Client: The target is a DUF1657 domain-containing protein from Bacillota.

Target sequence: MTVASKVKQAFASLKTAQSQIEQYSWYHPDEQAKEHFQTSKHDLQSIIEDMEQRIKEIEFEEPQFKGF

Starting minibinder: SKNSENQLKVMLIAITAATFLIKKAKSPEQALIILETVVDILSYVLDAIKASKEKPLTDDTVEEVEETIQEKVDETLEAIN

Backbone model:
């Protein structure tokens, strides 16, 4: 298993965990805190997408990192 | 390349730390604190990766990133305690 494959597997686990933590925001009594949670969630998603794009670039330019 | 390998290593460290923290959440208040830390950790690593286009990541930098992430994790665990 390559380092790139380990990172992809870790992202899958993170996305599952993110789904679990989002449920807590539904029960927060403060509406401004819920809005902050959603903003932070969107920021997190954008960062994940940028990192995933970097992984794709690495695999394209350096095929030795490609894994299954 | 060593730079690409180190970029992948710092991603792995950050994602692993983020997942660990998220699993600690037991309340809405803890979840918000944890999510803010997770964004901070992943932003920090993404910024280091972007900067590595100019100055490749060394093994020493990977160690520094890991130490910084551990400090953020420790601070967050104290904050939710």
């Amino acid at each position: 298993m390559t380092v790139a494959s380990k990172v992809k597997q870790a992202f899958a686990s993170l996305k599952t965990a993110q789904s679990q933590i989002e449920q807590y925001s539904w029960y927060h009594p403060d509406e401004q805190a819920k809005e902050h949670f959603q903003t932070s969630k969107h920021d997190l998603q954008s960062i994940i997408e940028d990192m995933e794009q970097r992984i794709k670039e690495i695999e394209f330019e350096e095929p030795q990192f490609k894994g299954f | 390349s060593k730079n690409s390998e180190n970029q992948l290593k710092v991603m792995l460290i950050a994602i692993t730390a983020a997942t660990f923290l998220i699993k600690k959440a037991k309340s809405p208040e803890q979840a918000l604190i944890i999510l803010e830390t997770v964004v901070d950790i992943l932003s920090y690593v993404l910024d280091a990766i972007k900067a590595s286009k100019e100055k490749p990541l060394t093994d020493d930098t990977v160690e520094e990133v890991e130490e910084t992430i551990q400090e953020k994790v420790d601070e967050t665990l104290e904050a939710i305690n």

Consultant: Every structure and binding outcome here is a prediction; nothing is measured.

Client: What about leucine in place of the binder's Pro28, with isoleucine in place of Leu32?

Consultant: Both sit in helix 2, where Pro28 touches target Tyr24 and His28, and Leu32 touches target Ala33, His36 and Phe37. Predicted binding is greatly reduced. No reliable pose emerges to explain why.

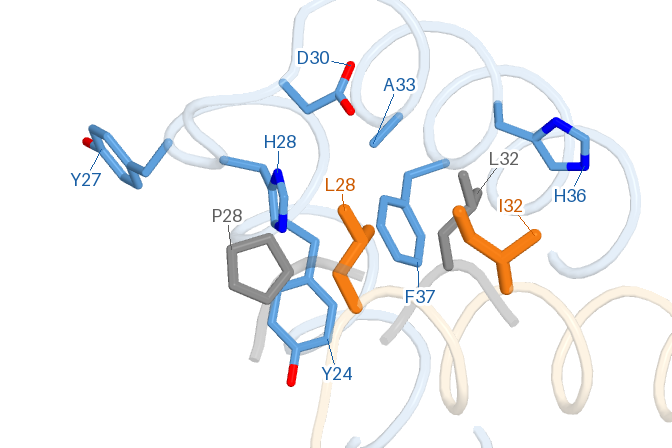
Leucine in place of Pro28 and isoleucine in place of Leu32 (old side chains gray, new orange), near target Tyr24 and Phe37 (blue). The close-ups each come from a single predicted structure, whose polar contacts are dashed; the discussion ignores those that don't recur across predictions.

Client: Tyrosine in place of Met11, with aspartate in place of Glu36?

Consultant: Met11, in helix 1, contacts target Val7, Met51, Arg54 and Ile55; Glu36, in helix 2, hydrogen-bonds to target His36. The pair is expected to reduce affinity sharply. Aspartate adds a hydrogen bond to target Ser40, while tyrosine loses Val7. Its rigid ring may fit poorly, though neither mutation is isolated here.

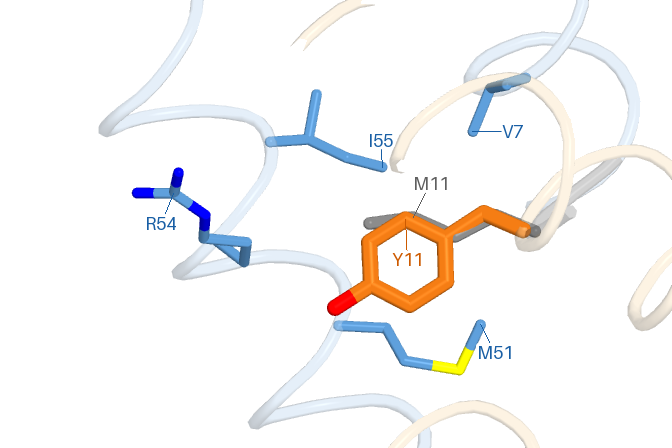
Tyrosine in place of Met11, near target Val7 and Met51.

Client: Isoleucine in place of Leu32, alone?

Consultant: Leucine lies against target Ala33, His36 and Phe37. Predicted binding is essentially unchanged, so the starting design remains the template we build on. Isoleucine loses His36, but its remaining hydrophobic contacts may suffice.

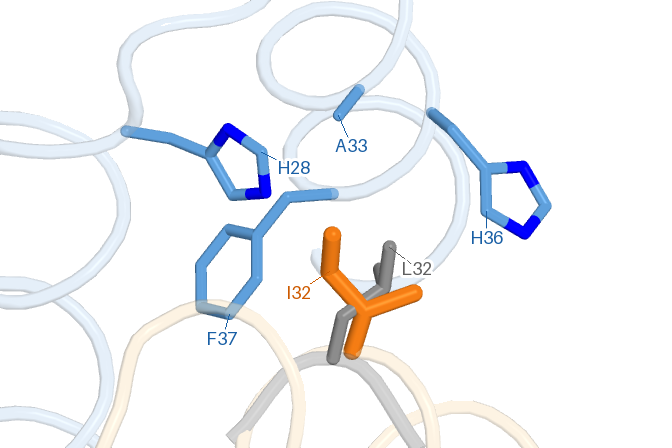
Isoleucine in place of Leu32, near target Ala33 and Phe37.

Client: Histidine in place of Glu36?

Consultant: Glutamate touches and hydrogen-bonds to target His36. Expected affinity holds about level. The new histidine finds no steady partner, suggesting that glutamate's bond contributes little.

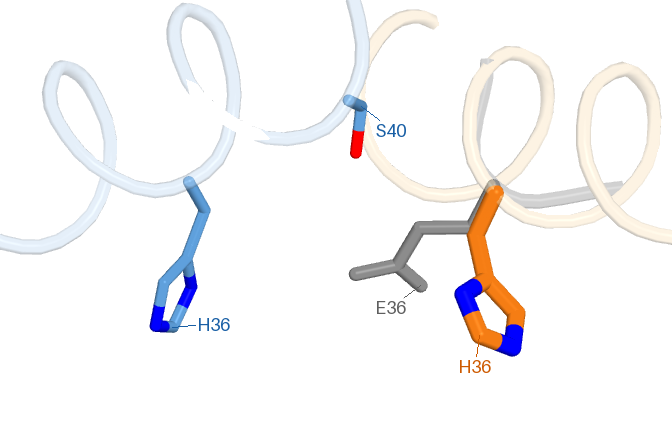
Histidine in place of Glu36, near target His36 and Ser40.

Client: How does isoleucine in place of Met11 fare?

Consultant: Methionine reaches target Val7, Met51, Arg54 and Ile55. Predicted binding is reduced. Isoleucine touches only target Phe11, probably being too short and branched to span that patch.

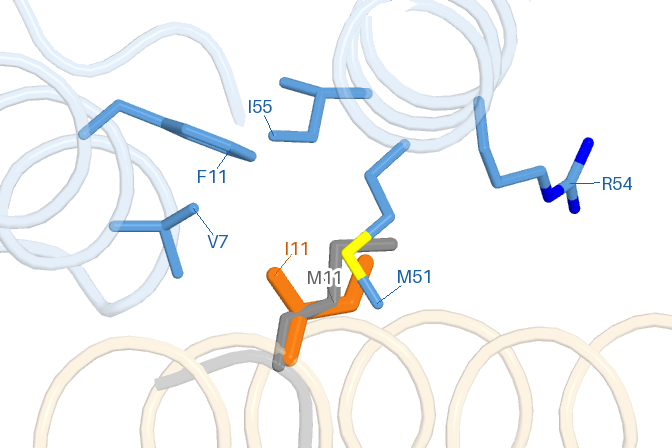
Isoleucine in place of Met11, near target Phe11 and Met51.

Client: Leucine in place of Gln7, with arginine in place of Ile22?

Consultant: In helix 1, Gln7 hydrogen-bonds to target Arg54, and Ile22 meets target Ala17 and Ile21. Predicted binding is much reduced, with no dependable pose. Losing a hydrogen bond or putting charge against a nonpolar surface could be responsible.

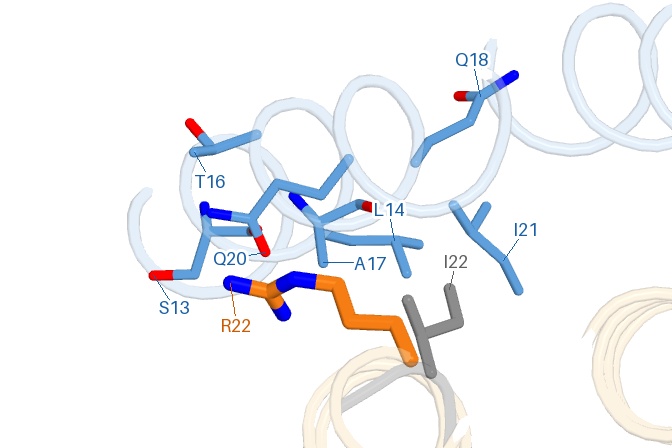
Arginine in place of Ile22, overlaid on the earlier pose near target Ala17 and Ile21.

Client: Phenylalanine in place of Ile15?

Consultant: This helix 1 isoleucine rests on target Ala10, Phe11 and Leu14. The mutation is expected to reduce affinity. The ring also reaches target Val7 and Met51, but binder Ser4, Leu8 and Met11 lose contacts, suggesting that its bulk displaces them.

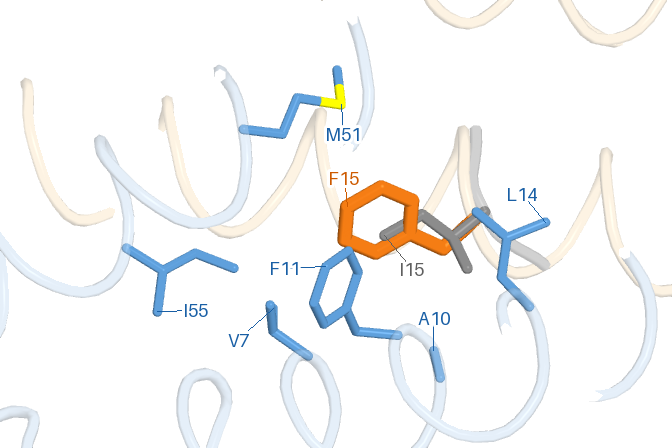
Phenylalanine in place of Ile15, near target Ala10, Phe11 and Leu14.

Client: Arginine in place of Ala31?

Consultant: Ala31, in helix 2, touches target Ile21, Tyr24 and Phe37. Predicted binding stays about the same. Arginine keeps only Tyr24, and nearby contacts disappear, so the contacts don't explain this tolerance.

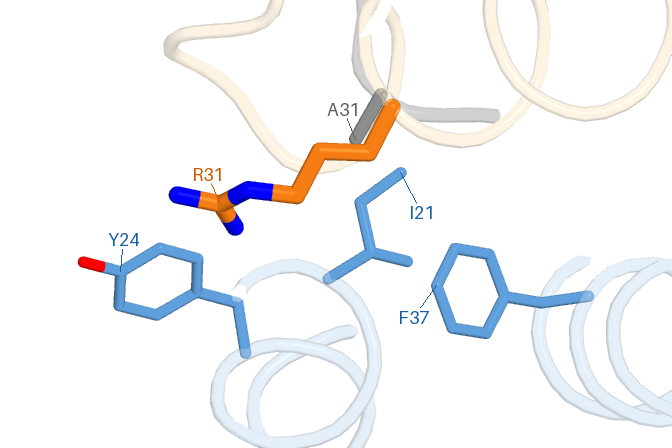
Arginine in place of Ala31, near target Ile21 and Tyr24.

Client: Tyrosine in place of Leu8, with phenylalanine in place of Val45?

Consultant: Leu8, in helix 1, nestles among target Val3, Ala4, Val7, Ile58 and Phe65; Val45, in helix 2, meets target Met51. Expected affinity is steeply reduced, and the candidate's placement is uncertain. Either ring might crowd the interface.

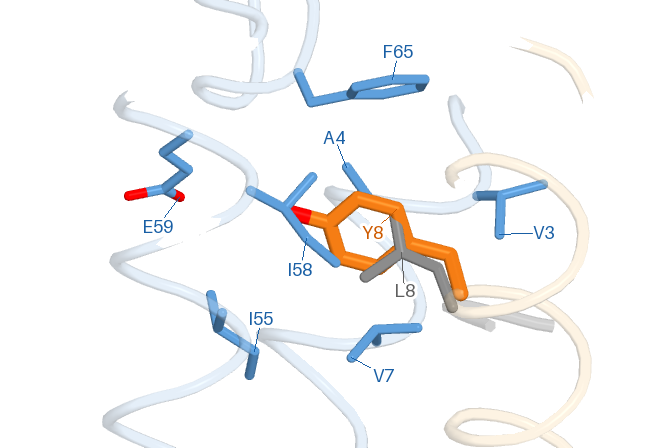
Tyrosine in place of Leu8, near target Val7, Ile58 and Phe65.

Client: Leucine in place of both Ile22 and Pro28?

Consultant: In the starting design, still our template, Ile22 contacts target Ala17 and Ile21, and Pro28 contacts target Tyr24 and His28. Predicted binding is improved, and this candidate becomes the template. Leu22 meets target Leu14, Ala17 and Gln18, while Leu28 adds target Ser25, Ala33 and Phe37. Better packing at either position could account for it.

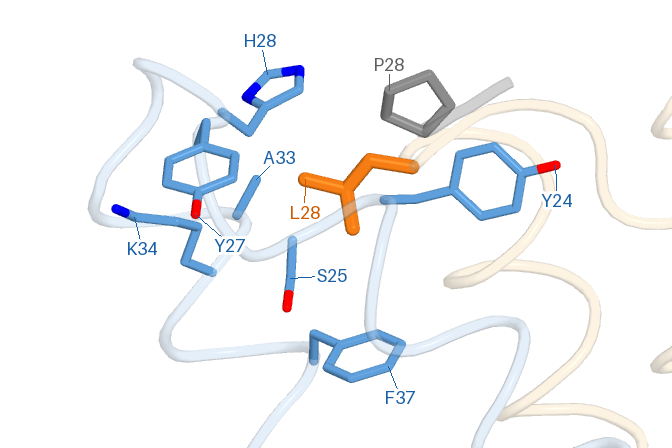
Leucine in place of Pro28, near target Tyr24, His28 and Phe37.

Client: Methionine in place of Leu22?

Consultant: Leucine sits against target Leu14, Ala17 and Gln18. A large reduction in affinity is predicted, without a trustworthy pose. Both residues are hydrophobic, so shape may be what matters.

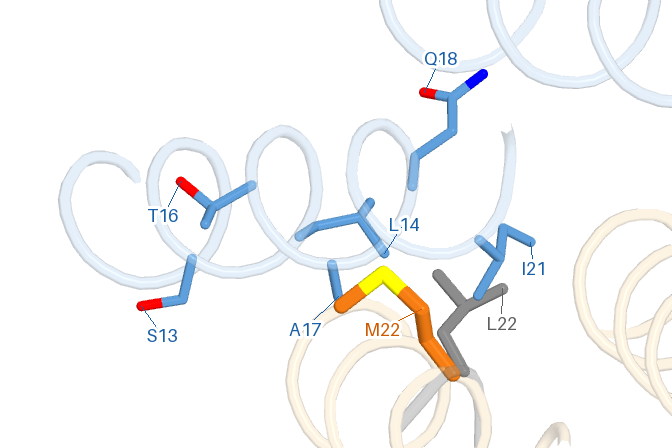
Methionine in place of Leu22, overlaid on the earlier pose near target Leu14 and Ala17.

Client: Alanine in place of Leu32?

Consultant: Leucine covers target Ala33, His36 and Phe37. Predicted binding is strongly reduced. Alanine only grazes Phe37, and its methyl group probably leaves this patch underfilled.

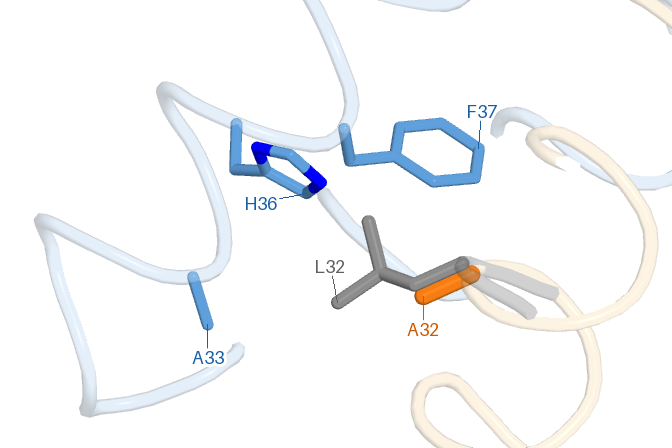
Alanine in place of Leu32, near target Ala33 and Phe37.

Client: Isoleucine in place of Leu28, with lysine in place of Ile49?

Consultant: Leu28 contacts target Tyr24, Ser25, His28, Ala33 and Phe37; Ile49, further along helix 2, touches target Arg54. Together the mutations are expected to reduce affinity greatly. Ile28 trades Phe37 for target Lys34, and Lys49 brings positive charge beside Arg54. Repulsion, altered packing or both may contribute.

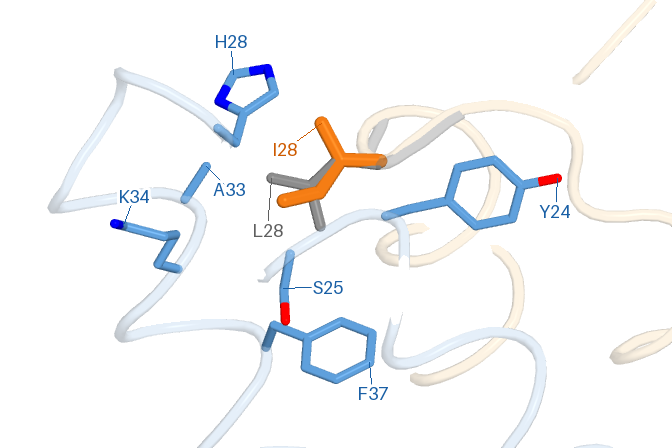
Isoleucine in place of Leu28, near target Lys34 and Phe37.

Client: And proline back in place of Leu28?

Consultant: Leucine spans that same target patch, from Tyr24 to Phe37. Predicted binding is roughly unchanged, and the template keeps Leu28. Proline touches only target Tyr24 and His28, while binder Leu22 and Ala25 gain contacts. This suggests that Leu22 supplies most of the earlier gain.

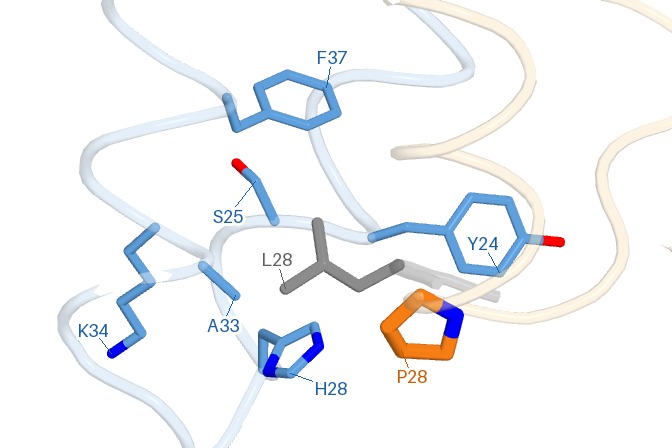
Proline in place of Leu28, near target Tyr24 and His28.

Client: Phenylalanine in place of Leu32?

Consultant: Leucine's partners remain target Ala33, His36 and Phe37. Predicted binding is sharply reduced. The ring keeps only His36, and binder Leu28 loses target Ala33, so phenylalanine may be too bulky to settle here.

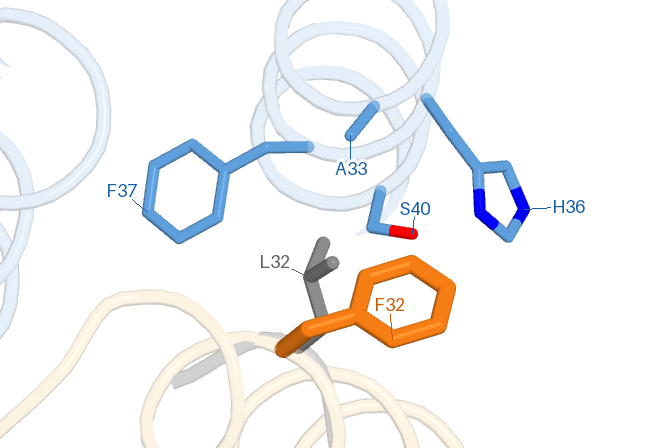
Phenylalanine in place of Leu32, near target His36 and Phe37.

Client: What about isoleucine in place of Leu32 on this template?

Consultant: Again leucine touches target Ala33, His36 and Phe37. The mutation is expected to enhance affinity and joins the template. Isoleucine keeps those partners, and binder Glu36 regains its hydrogen bond to target His36. Only Leu22 separates this candidate from the first, so it plausibly changes how helix 2 settles against the target.

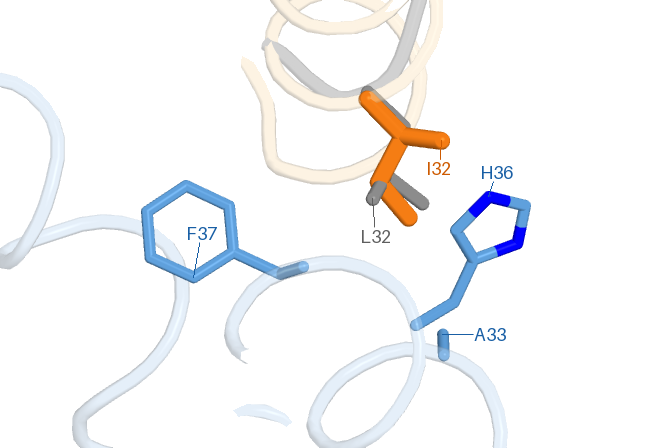
Isoleucine in place of Leu32, near target Ala33, His36 and Phe37.

Client: Valine in place of Leu42?

Consultant: Leu42, in helix 2, leans on target Met51. Modelled binding is greatly reduced. Valine merely brushes target Ala17, and binder Leu8 loses target Val7. The shorter side chain probably cannot reach Met51.

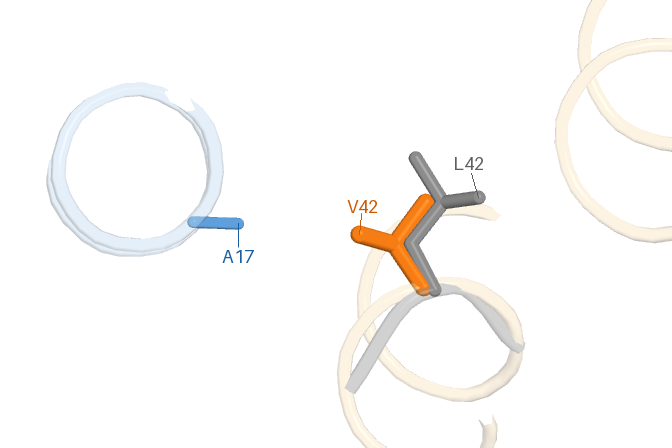
Valine in place of Leu42, near target Ala17, with the old binder overlaid on the new pose.

Client: Serine in place of Leu12?

Consultant: Leu12, in helix 1, contacts target Lys6 and Val7. Affinity is predicted to be much reduced. Serine makes no lasting contact and the binder sits differently, suggesting the loss of a hydrophobic anchor.

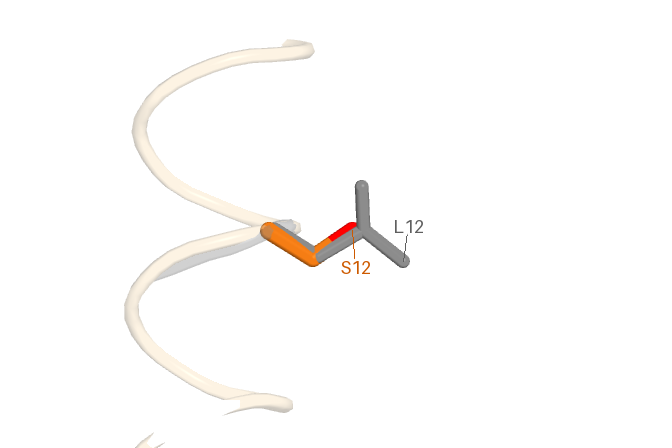
Serine in place of Leu12, with the old binder overlaid on the new pose.

Client: Aspartate in place of Glu36, by itself?

Consultant: Glutamate hydrogen-bonds to target His36. Predicted binding is improved, and the mutation is kept. Aspartate rests against His36 and hydrogen-bonds to both it and target Ser40; the shorter chain seems to position the carboxylate better. That points to Tyr11 as the second candidate's problem, though the templates differ.

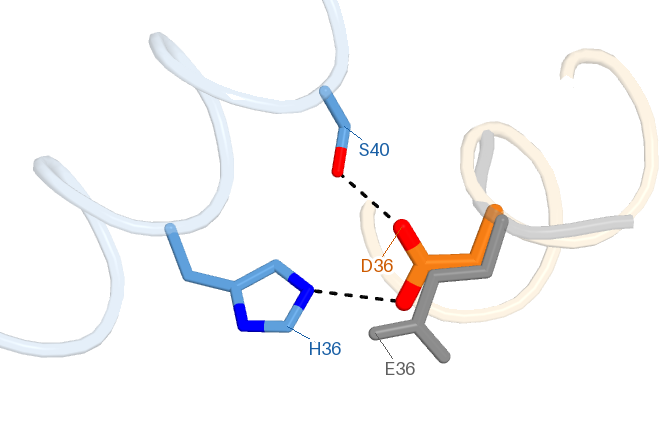
Aspartate in place of Glu36, near target His36 and Ser40.

Client: Which design is best overall?

Consultant: The one carrying Leu22, Leu28, Ile32 and Asp36, whose predicted binding is greatly improved over the start, with a confidently modelled interface.

Final sequence: SKNSENQLKVMLIAITAATFLLKKAKSLEQAIIILDTVVDILSYVLDAIKASKEKPLTDDTVEEVEETIQEKVDETLEAIN

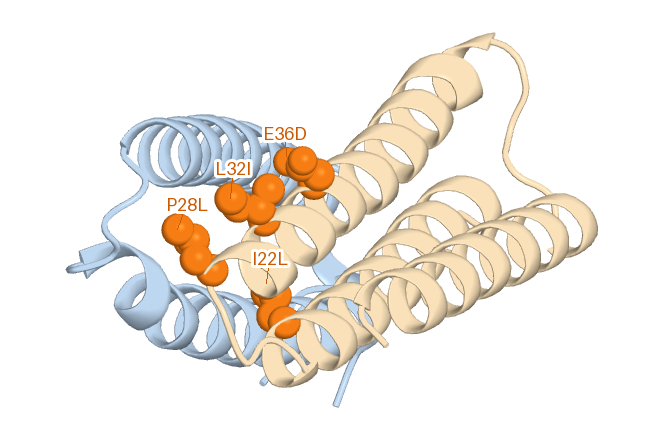
The final complex, with the target pale blue, the binder pale orange and the changed side chains as orange spheres.

Client: What does this target want from a binder?

Consultant: The predictions favor closely fitted hydrophobic side chains along both binder helices. In helix 1, Leu8, Met11, Leu12 and Ile15 cover the surface around target Val7 and Phe11, and Leu22 meets target Leu14 and Ala17. In helix 2, Leu42 reaches target Met51, and position 32 needs a medium aliphatic residue against target Phe37, preferably isoleucine once Leu22 and Leu28 are present. Position 28 accepts leucine or proline alongside Leu22.

Among polar contacts, they favor binder Asp36 facing target His36 and Ser40. Hydrogen bonds from binder Ser1 and Ser4 to target Glu62, and from binder Gln7 to target Arg54, persist, though no candidate isolates their value.

The predictions argue against shrinking binder positions 12, 32 or 42, and against phenylalanine at 15 or 32, isoleucine at 11 and methionine at 22. Aromatic rings at 8, 11 or 45 and positive charges at 22 or 49 also look unfavorable, but that evidence comes only from paired mutations.